# Reading the interface between a minibinder and a bacterial oxidoreductase

The surface covered by this binder is a patchwork of short helices and loops, with exposed hydrophobic side chains set among polar and charged ones. It belongs to a bacterial NAD(P)-dependent oxidoreductase of the SDR family. All structures and binding effects described here come from computational prediction, not from experiments.

Target sequence: MYSFSEKVVLITGASRGIGAALADAIAAEGANLCLIARDAETLRAVAYDIRSTYGVEVMARACDVRDAVRVETLVKDAYQRFGRLDIIINNAAMLGQITPIHEYDIEQWNATIATNLHGAFYVSRSALQRMREQQEGGRIVFVTSSVARQIRAGWGAYAVSKYAVEGLMQLIALECEKTKVIACSINPGGAATLMRRIAYPKEDPSTLPSPEQVAQAFLKILRLPDKALNGRAFNARDHLG

Starting binder, 71 residues: MTMTAAEEEALLREHVAKMRQAIASLGLPADEADELEADYVEAMDESDGTDEQYWAIYRQFRDRAVRRSRR

Modelled complex:
């Protein structure tokens, strides 16, 4: 069974939501972390809480994943600091606009693609340069969405970017087939968020997992053998419990 | 500046109420209204949590609802 103890896990989009929940859950298993997010203040708070609670090492850096040069520097610095990189979780994303293609603002389109696709590529490219040389290999995880399982009208660059990320995952998985590097994708699914409770106050809260339960499902998936992980697209909902 | 949890909840309740009023005013078939609302909730969940983006999402979904009502 895969052990997270003493592993080094890099998480983008780590300051809130599922990214922060993943950081907490992985640290509770004894992993050291590299946390990347745009919001420096919120990220520092997450890192402080994790260090205080679990006593693991945390490297926290404010960064926009669209900045290829800074991403390369940060991944290199994480490797130099920890001597290894074991898991990359590409979670940083932006929504963009929800509008028809013919009305979609080009700047918003470009920003969404740059964050969701190019940012994941920059992180993965830099991590692969190290992981392919590591004896233990490594694991590259792409956080996807329900719109990458079934696309819906109006979801624009967000949907396109999440489909593209599935393609990037498949390419890495195929190229690394004879190595110890694997790639997979995980759709976190709907969670019992504040927004959900406000929108559906009569909904039984037990029908949706908490963000913490979604994070535990990620851990359960990531404990699977390399052959069961590589090239696969998972739904966290299938691994609750 | 950071909102309190109570301020965030109040803001979200305001946005949800306005979206539901806008959808209801258009007389869409119930299944289309439900689908639009579910998509809206998911988009709000995927947002950056800022008031600015909440209003952008509202305007985008209101415009989508208006277009559907004209069919």
């Amino acid at each position: 069974m895969y052990s997270f103890s003493e592993k080094v896990v890099l998480i983008t989009g780590a300051s809130r939501g599922i990214g922060a929940a993943l950081a907490d859950a992985i640290a509770a298993e004894g992993a050291n972390l590299c946390l990347i997010a745009r919001d420096a203040e919120t990220l520092r708070a997450v890192a402080y809480d994790i260090r205080s609670t679990y006593g693991v090492e945390v490297m926290a850096r404010a960064c926009d994943v669209r900045d290829a040069v800074r991403v390369e520097t940060l991944v290199k610095d994480a490797y130099q600091r920890f001597g290894r990189l074991d898991i990359i979780i590409n979670n940083a994303a932006m929504l963009g606009q929800i509008t028809p293609i013919h009305e979609y603002d080009i700047e918003q389109w470009n920003a969404t693609i740059a964050t969701n696709l190019h940012g994941a590529f920059y992180v993965s490219r830099s991590a692969l340069q190290r992981m392919r040389e590591q004896q233990e290999g490594g694991r590259i995880v792409f956080v996807t969405s329900s719109v990458a399982r079934q696309i819906r009208a109006g979801w624009g660059a967000y949907a396109v970017s999440k489909y593209a990320v599935e393609g990037l995952m498949q390419l890495i998985a195929l190229e690394c087939e004879k190595t110890k590097v694997i790639a997979c994708s995980i759709n976190p699914g709907g969670a019992a968020t504040l927004m959900r409770r406000i929108a559906y106050p009569k909904e039984d809260p037990s029908t949706l997992p908490s963000p913490e339960q979604v994070a535990q499902a990620f851990l359960k998936i990531l404990r699977l053998p390399d052959k069961a992980l590589n090239g696969r697209a998972f739904n966290a909902r299938d691994h609750l419990g | 500046m950071t909102m309190t949890a109570a301020e965030e909840e109040a803001l979200l309740r305001e946005h949800v109420a306005k979206m539901r009023q806008a959808i209801a005013s258009l007389g869409l078939p119930a299944d289309e209204a439900d689908e639009l609302e579910a998509d809206y909730v998911e988009a709000m969940d995927e947002s950056d949590g800022t008031d600015e983006q909440y209003w952008a999402i509202y305007r985008q979904f209101r415009d989508r609802a208006v277009r559907r009502s004209r069919r």

The binder has three helices. The first lies along the target's Leu194, Met195, Ile198 and Ala199. The second runs from target Met195 toward Arg152, Trp155 and Tyr158, and the third reaches target Leu95, Ile98 and Glu103. Each mutant is made from the best design so far and compared with it.

## E9P, E37G, E42L and A43S

When E9P, E37G, E42L and A43S are introduced, the predicted complex is much weaker. No reliable binding arrangement emerges. Leucine cannot reproduce Glu42's hydrogen bond to target Ser146 or its salt bridge to Arg152, and proline and glycine both tend to destabilize helices. Any of these could contribute.

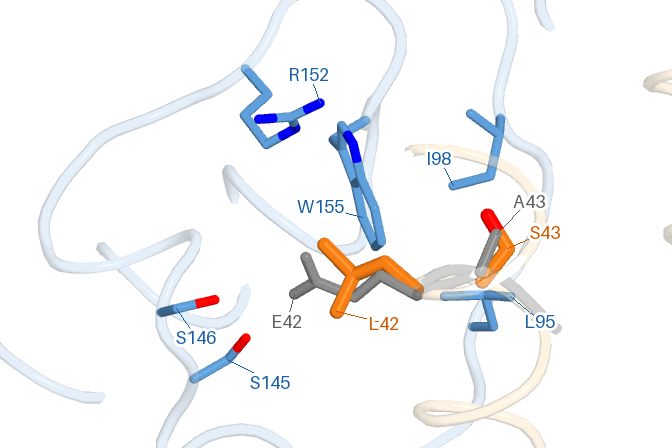
E42L and A43S near target Ser146, Arg152 and Trp155, with old side chains gray, new ones orange and target residues blue. Here and below, any dashes link polar atoms that lie close in one sampled model; the description keeps to bonds found in a majority of the models.

## D45E

Modeling suggests that with D45E the binder roughly retains its affinity. The longer acid in helix 2 still hydrogen-bonds to target Thr193 and touches Met195, so either length seems acceptable. Asp45 stays.

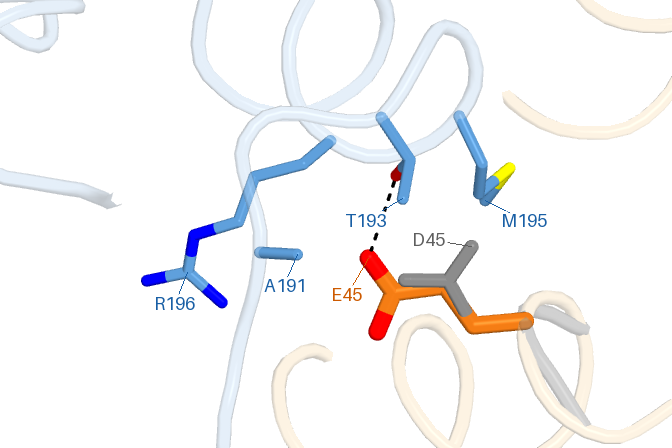
D45E beside target Thr193 and Met195.

## Y40V

Following Y40V, the complex shows severely impaired binding in the prediction. Tyr40, in helix 2, only grazes target Met195, yet the valine mutant cannot be placed with confidence. The ring may support the binder's own fold, since so light a contact hardly explains the loss.

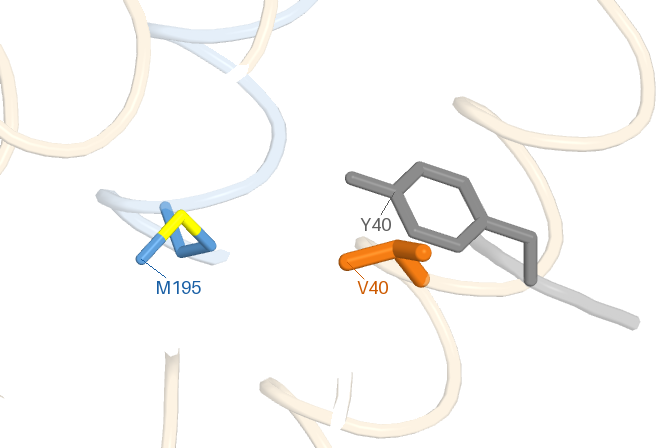
Y40V near target Met195.

## V41Y

If V41Y is engineered into the binder, the target is expected to find it about as good a partner. Tyrosine meets the same target residues as valine (Met195, Ala199 and Tyr200), while binder Glu9 loses touch with target Ile198. The ring appears to fit without adding anything, and Val41 stays.

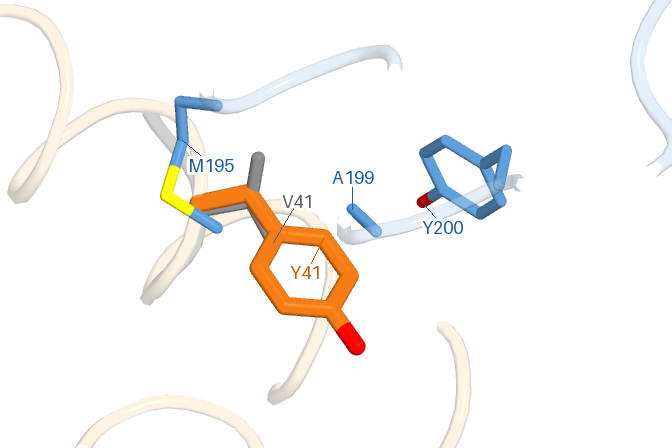
V41Y among target Met195, Ala199 and Tyr200.

## E46L

Predicted affinity for the E46L mutant goes up. Glu46, at the end of helix 2, hydrogen-bonds to target Tyr158. Leucine gives up that bond but nestles among target Leu95, Trp155 and Tyr158, although binder Ala43 eases off Trp155. These largely nonpolar surroundings probably suit a hydrocarbon better than a charge, which is costly to strip of water. E46L is carried forward.

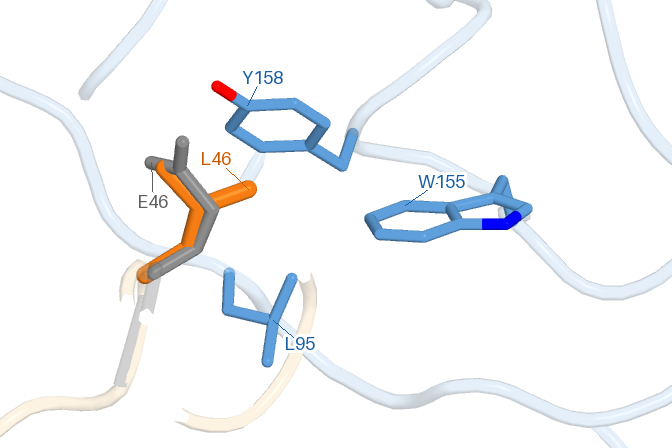
E46L with target Leu95, Trp155 and Tyr158.

## A43V, D45E, I57A and R64H

Combining A43V, D45E, I57A and R64H likely makes the binder far looser. It has no dependable modeled position. D45E was tolerated alone, so suspicion falls on the others: valine may crowd the interface, alanine shortens the side chain touching target Leu95, and histidine may not reach target Ala153.

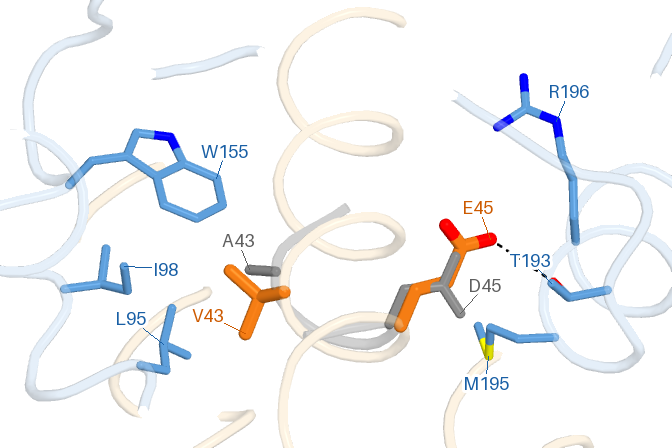
D45E and A43V with target Ile98, Trp155, Thr193 and Met195.

## E9Y, L12A, E42Y and R64K

When E9Y, L12A, E42Y and R64K are introduced, the computed complex is far weaker. Tyr9 and Lys64 preserve their predecessors' contacts. Ala12, however, loses target Leu194 and Ile198, and Tyr42 hydrogen-bonds to target Ser145 and Ser146 but forfeits the Arg152 salt bridge. Both losses are plausible causes, though neither is isolated.

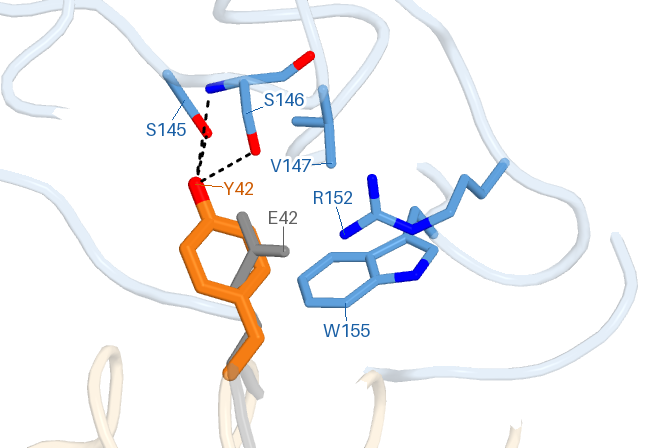
E42Y near target Ser145, Ser146, Arg152 and Trp155.

## M44H

Modeling suggests that with M44H the binder loses affinity. Histidine still touches target Met195 from helix 2, but binder Val41 loses contact with target Ala199. A rigid, polar ring probably molds to this hydrophobic spot less well than flexible methionine.

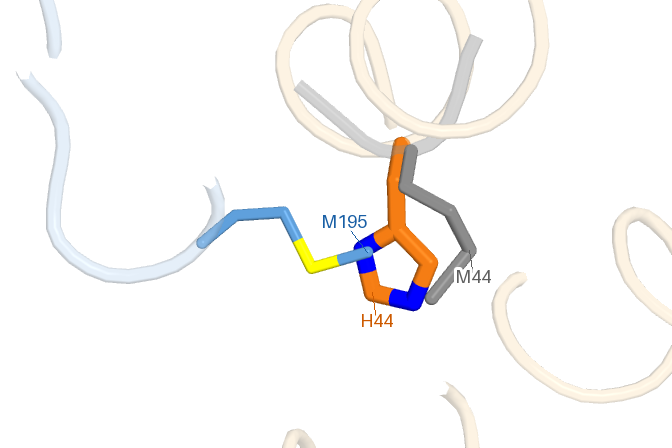
M44H against target Met195.

## R13P

Following R13P, predicted binding is impaired. Both residues touch target Ile198, so the contacts offer no explanation. Proline lacks the backbone NH needed for helical hydrogen bonding and may distort helix 1.

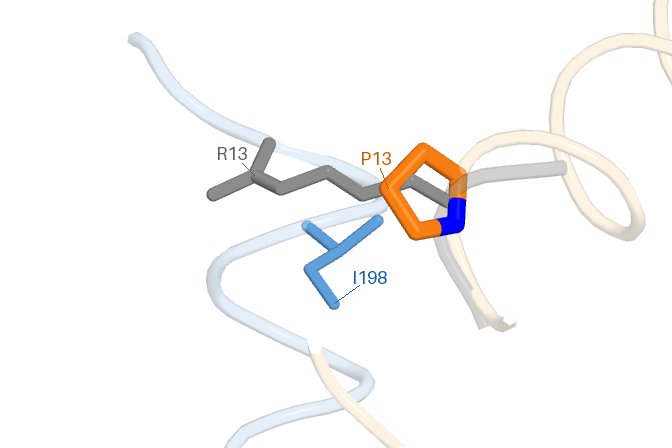
R13P beside target Ile198.

## D39E

With D39E engineered in, the target is expected to find the binder a tighter partner. Glutamate keeps the hydrogen bond to target Trp155 but loses aspartate's packing against that ring and its salt bridge to Arg152. Binder Arg64 gains contact with target Ile98. These changes do not clearly explain the gain, though glutamate's greater helix propensity may help helix 2. D39E is carried forward.

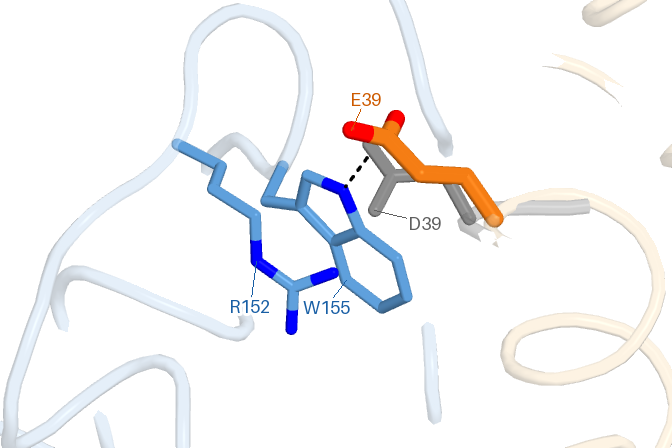
D39E near target Arg152 and Trp155.

## Y40M

Predicted affinity for the Y40M mutant drops sharply. Tyr40 now rests against target Met195, whereas methionine makes no consistent target contact, and binder Val41 also loses Met195. With valine faring badly too, hydrophobicity alone seems insufficient here; the tyrosine ring may brace its neighbors.

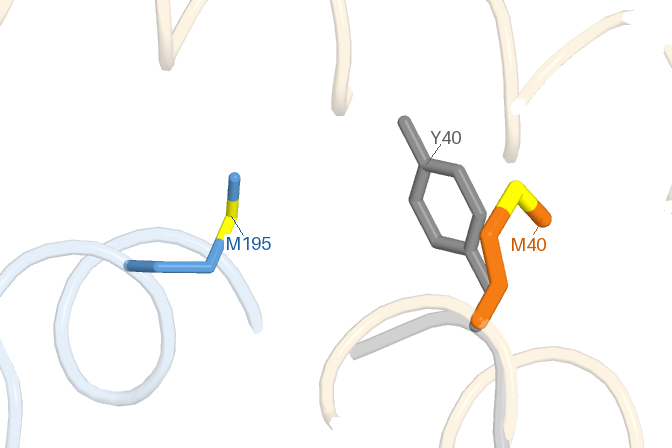
Y40M near target Met195.

## M3L

The M3L mutant likely binds on par with the best design so far. Neither side chain makes lasting contact with the target from this N-terminal loop, which fits the outcome. Met3 stays.

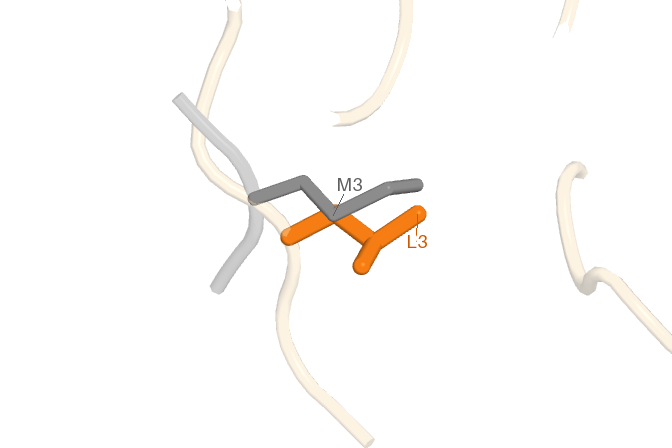
M3L, with no target residue close enough to draw.

## R64L

When R64L is introduced, the modeled complex is weaker. From helix 3, arginine lies against target Ile98 and hydrogen-bonds to the backbone of Ala153. Leucine only brushes both, and its side chain cannot donate a hydrogen bond. Length and a polar tip both appear useful.

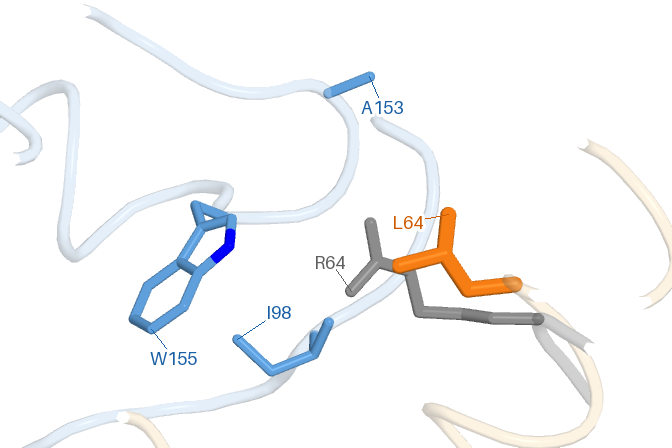
R64L with target Ile98, Ala153 and Trp155.

## S25D

Modeling suggests that with S25D affinity stays about the same. Neither serine nor aspartate engages the target from this part of helix 1, so the added charge probably faces solvent. Ser25 stays.

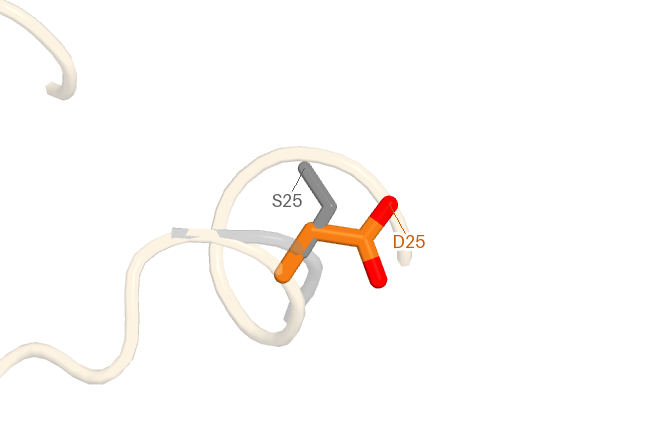
S25D, with no target residue near enough to show.

## E39F, D45E, D48N and F61S

Following E39F, D45E, D48N and F61S, computed binding is greatly impaired. Phe39 touches target Trp155 but cannot hydrogen-bond to it, and Ser61 lacks phenylalanine's contact with target Ile98. Glu45 and Asn48 find new bonds to the backbone of target Ala191 and Ala93, respectively. The whole binder sits differently, however, which obscures each substitution's role.

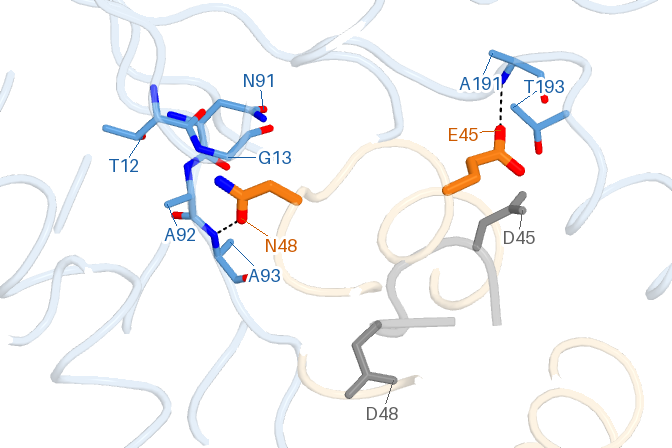
D45E and D48N near target Gly13, Ala93, Ala191 and Thr193.

## E8D, E9N, V16L and S47D

If E8D, E9N, V16L and S47D are built in, the target is predicted to find the binder a much looser partner. Asp8 changes little, and Leu16 adds contact with target Ala199. Asn9 loses target Leu194, while Asp47 lacks the bond that Ser47's backbone makes to target Arg16. Those losses may matter, as may the modest helix propensity of aspartate and asparagine in helix 1.

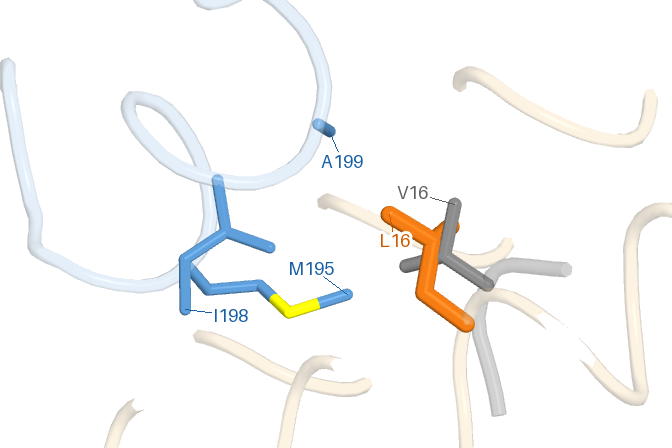
V16L against target Met195, Ile198 and Ala199.

## H15L, E37F, Q60G and R70Q

Predicted affinity for the mutant with H15L, E37F, Q60G and R70Q goes up. Glu37 only skims target Tyr200, whereas phenylalanine settles against Ala199 and Tyr200, extending the hydrophobic interface. Gly60 surrenders glutamine's contact with target Gln97 and its hydrogen bond to the Ile98 backbone. Positions 15 and 70 stay clear of the target, and binder Glu8 gains a salt bridge to target Arg16. Phe37 is an attractive explanation, but no mutant tests it alone. All four substitutions are kept.

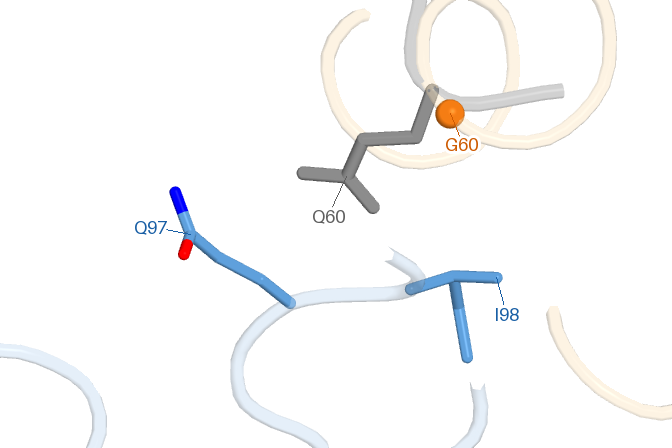
Q60G beside target Gln97 and Ile98.

## The resulting design

This last mutant is the best overall, carrying H15L, E37F, D39E, E46L, Q60G and R70Q. It is predicted to bind far better than the starting design, with a confidently modeled interface.

Final sequence: MTMTAAEEEALLRELVAKMRQAIASLGLPADEADELFAEYVEAMDLSDGTDEQYWAIYRGFRDRAVRRSQR

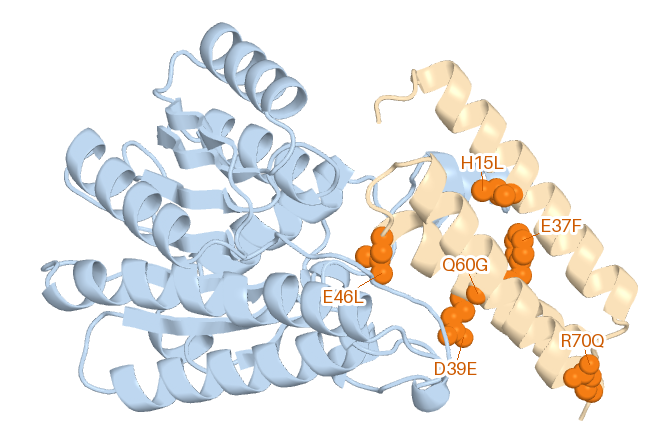
The final complex, with the target pale blue, the binder pale orange and side chains that differ from the start as orange spheres.

## What this target wants from a binder

The predictions favor nonpolar cover for two target patches. Binder Leu12, Val16, Phe37, Val41 and Met44 cover the stretch from target Leu194 to Tyr200, with tyrosine preferred at binder position 40. Binder Leu46, Ile57 and Phe61 meet the patch formed by target Leu95, Ile98, Trp155 and Tyr158. Single substitutions support the choices at 40, 44 and 46 most directly.

Among the polar contacts, the models favor glutamate at 39 for target Trp155, either acid at 45 for target Thr193, and a long hydrogen-bond donor at 64 for target Ala153. Glu42, paired with target Ser146 and Arg152, also looks worth keeping, although it was only changed alongside other residues.

The predictions argue against proline within helix 1, valine or methionine at 40, histidine at 44, a charge like glutamate's at 46, and leucine at 64. Positions away from the target, such as 3 and 25, appear more forgiving.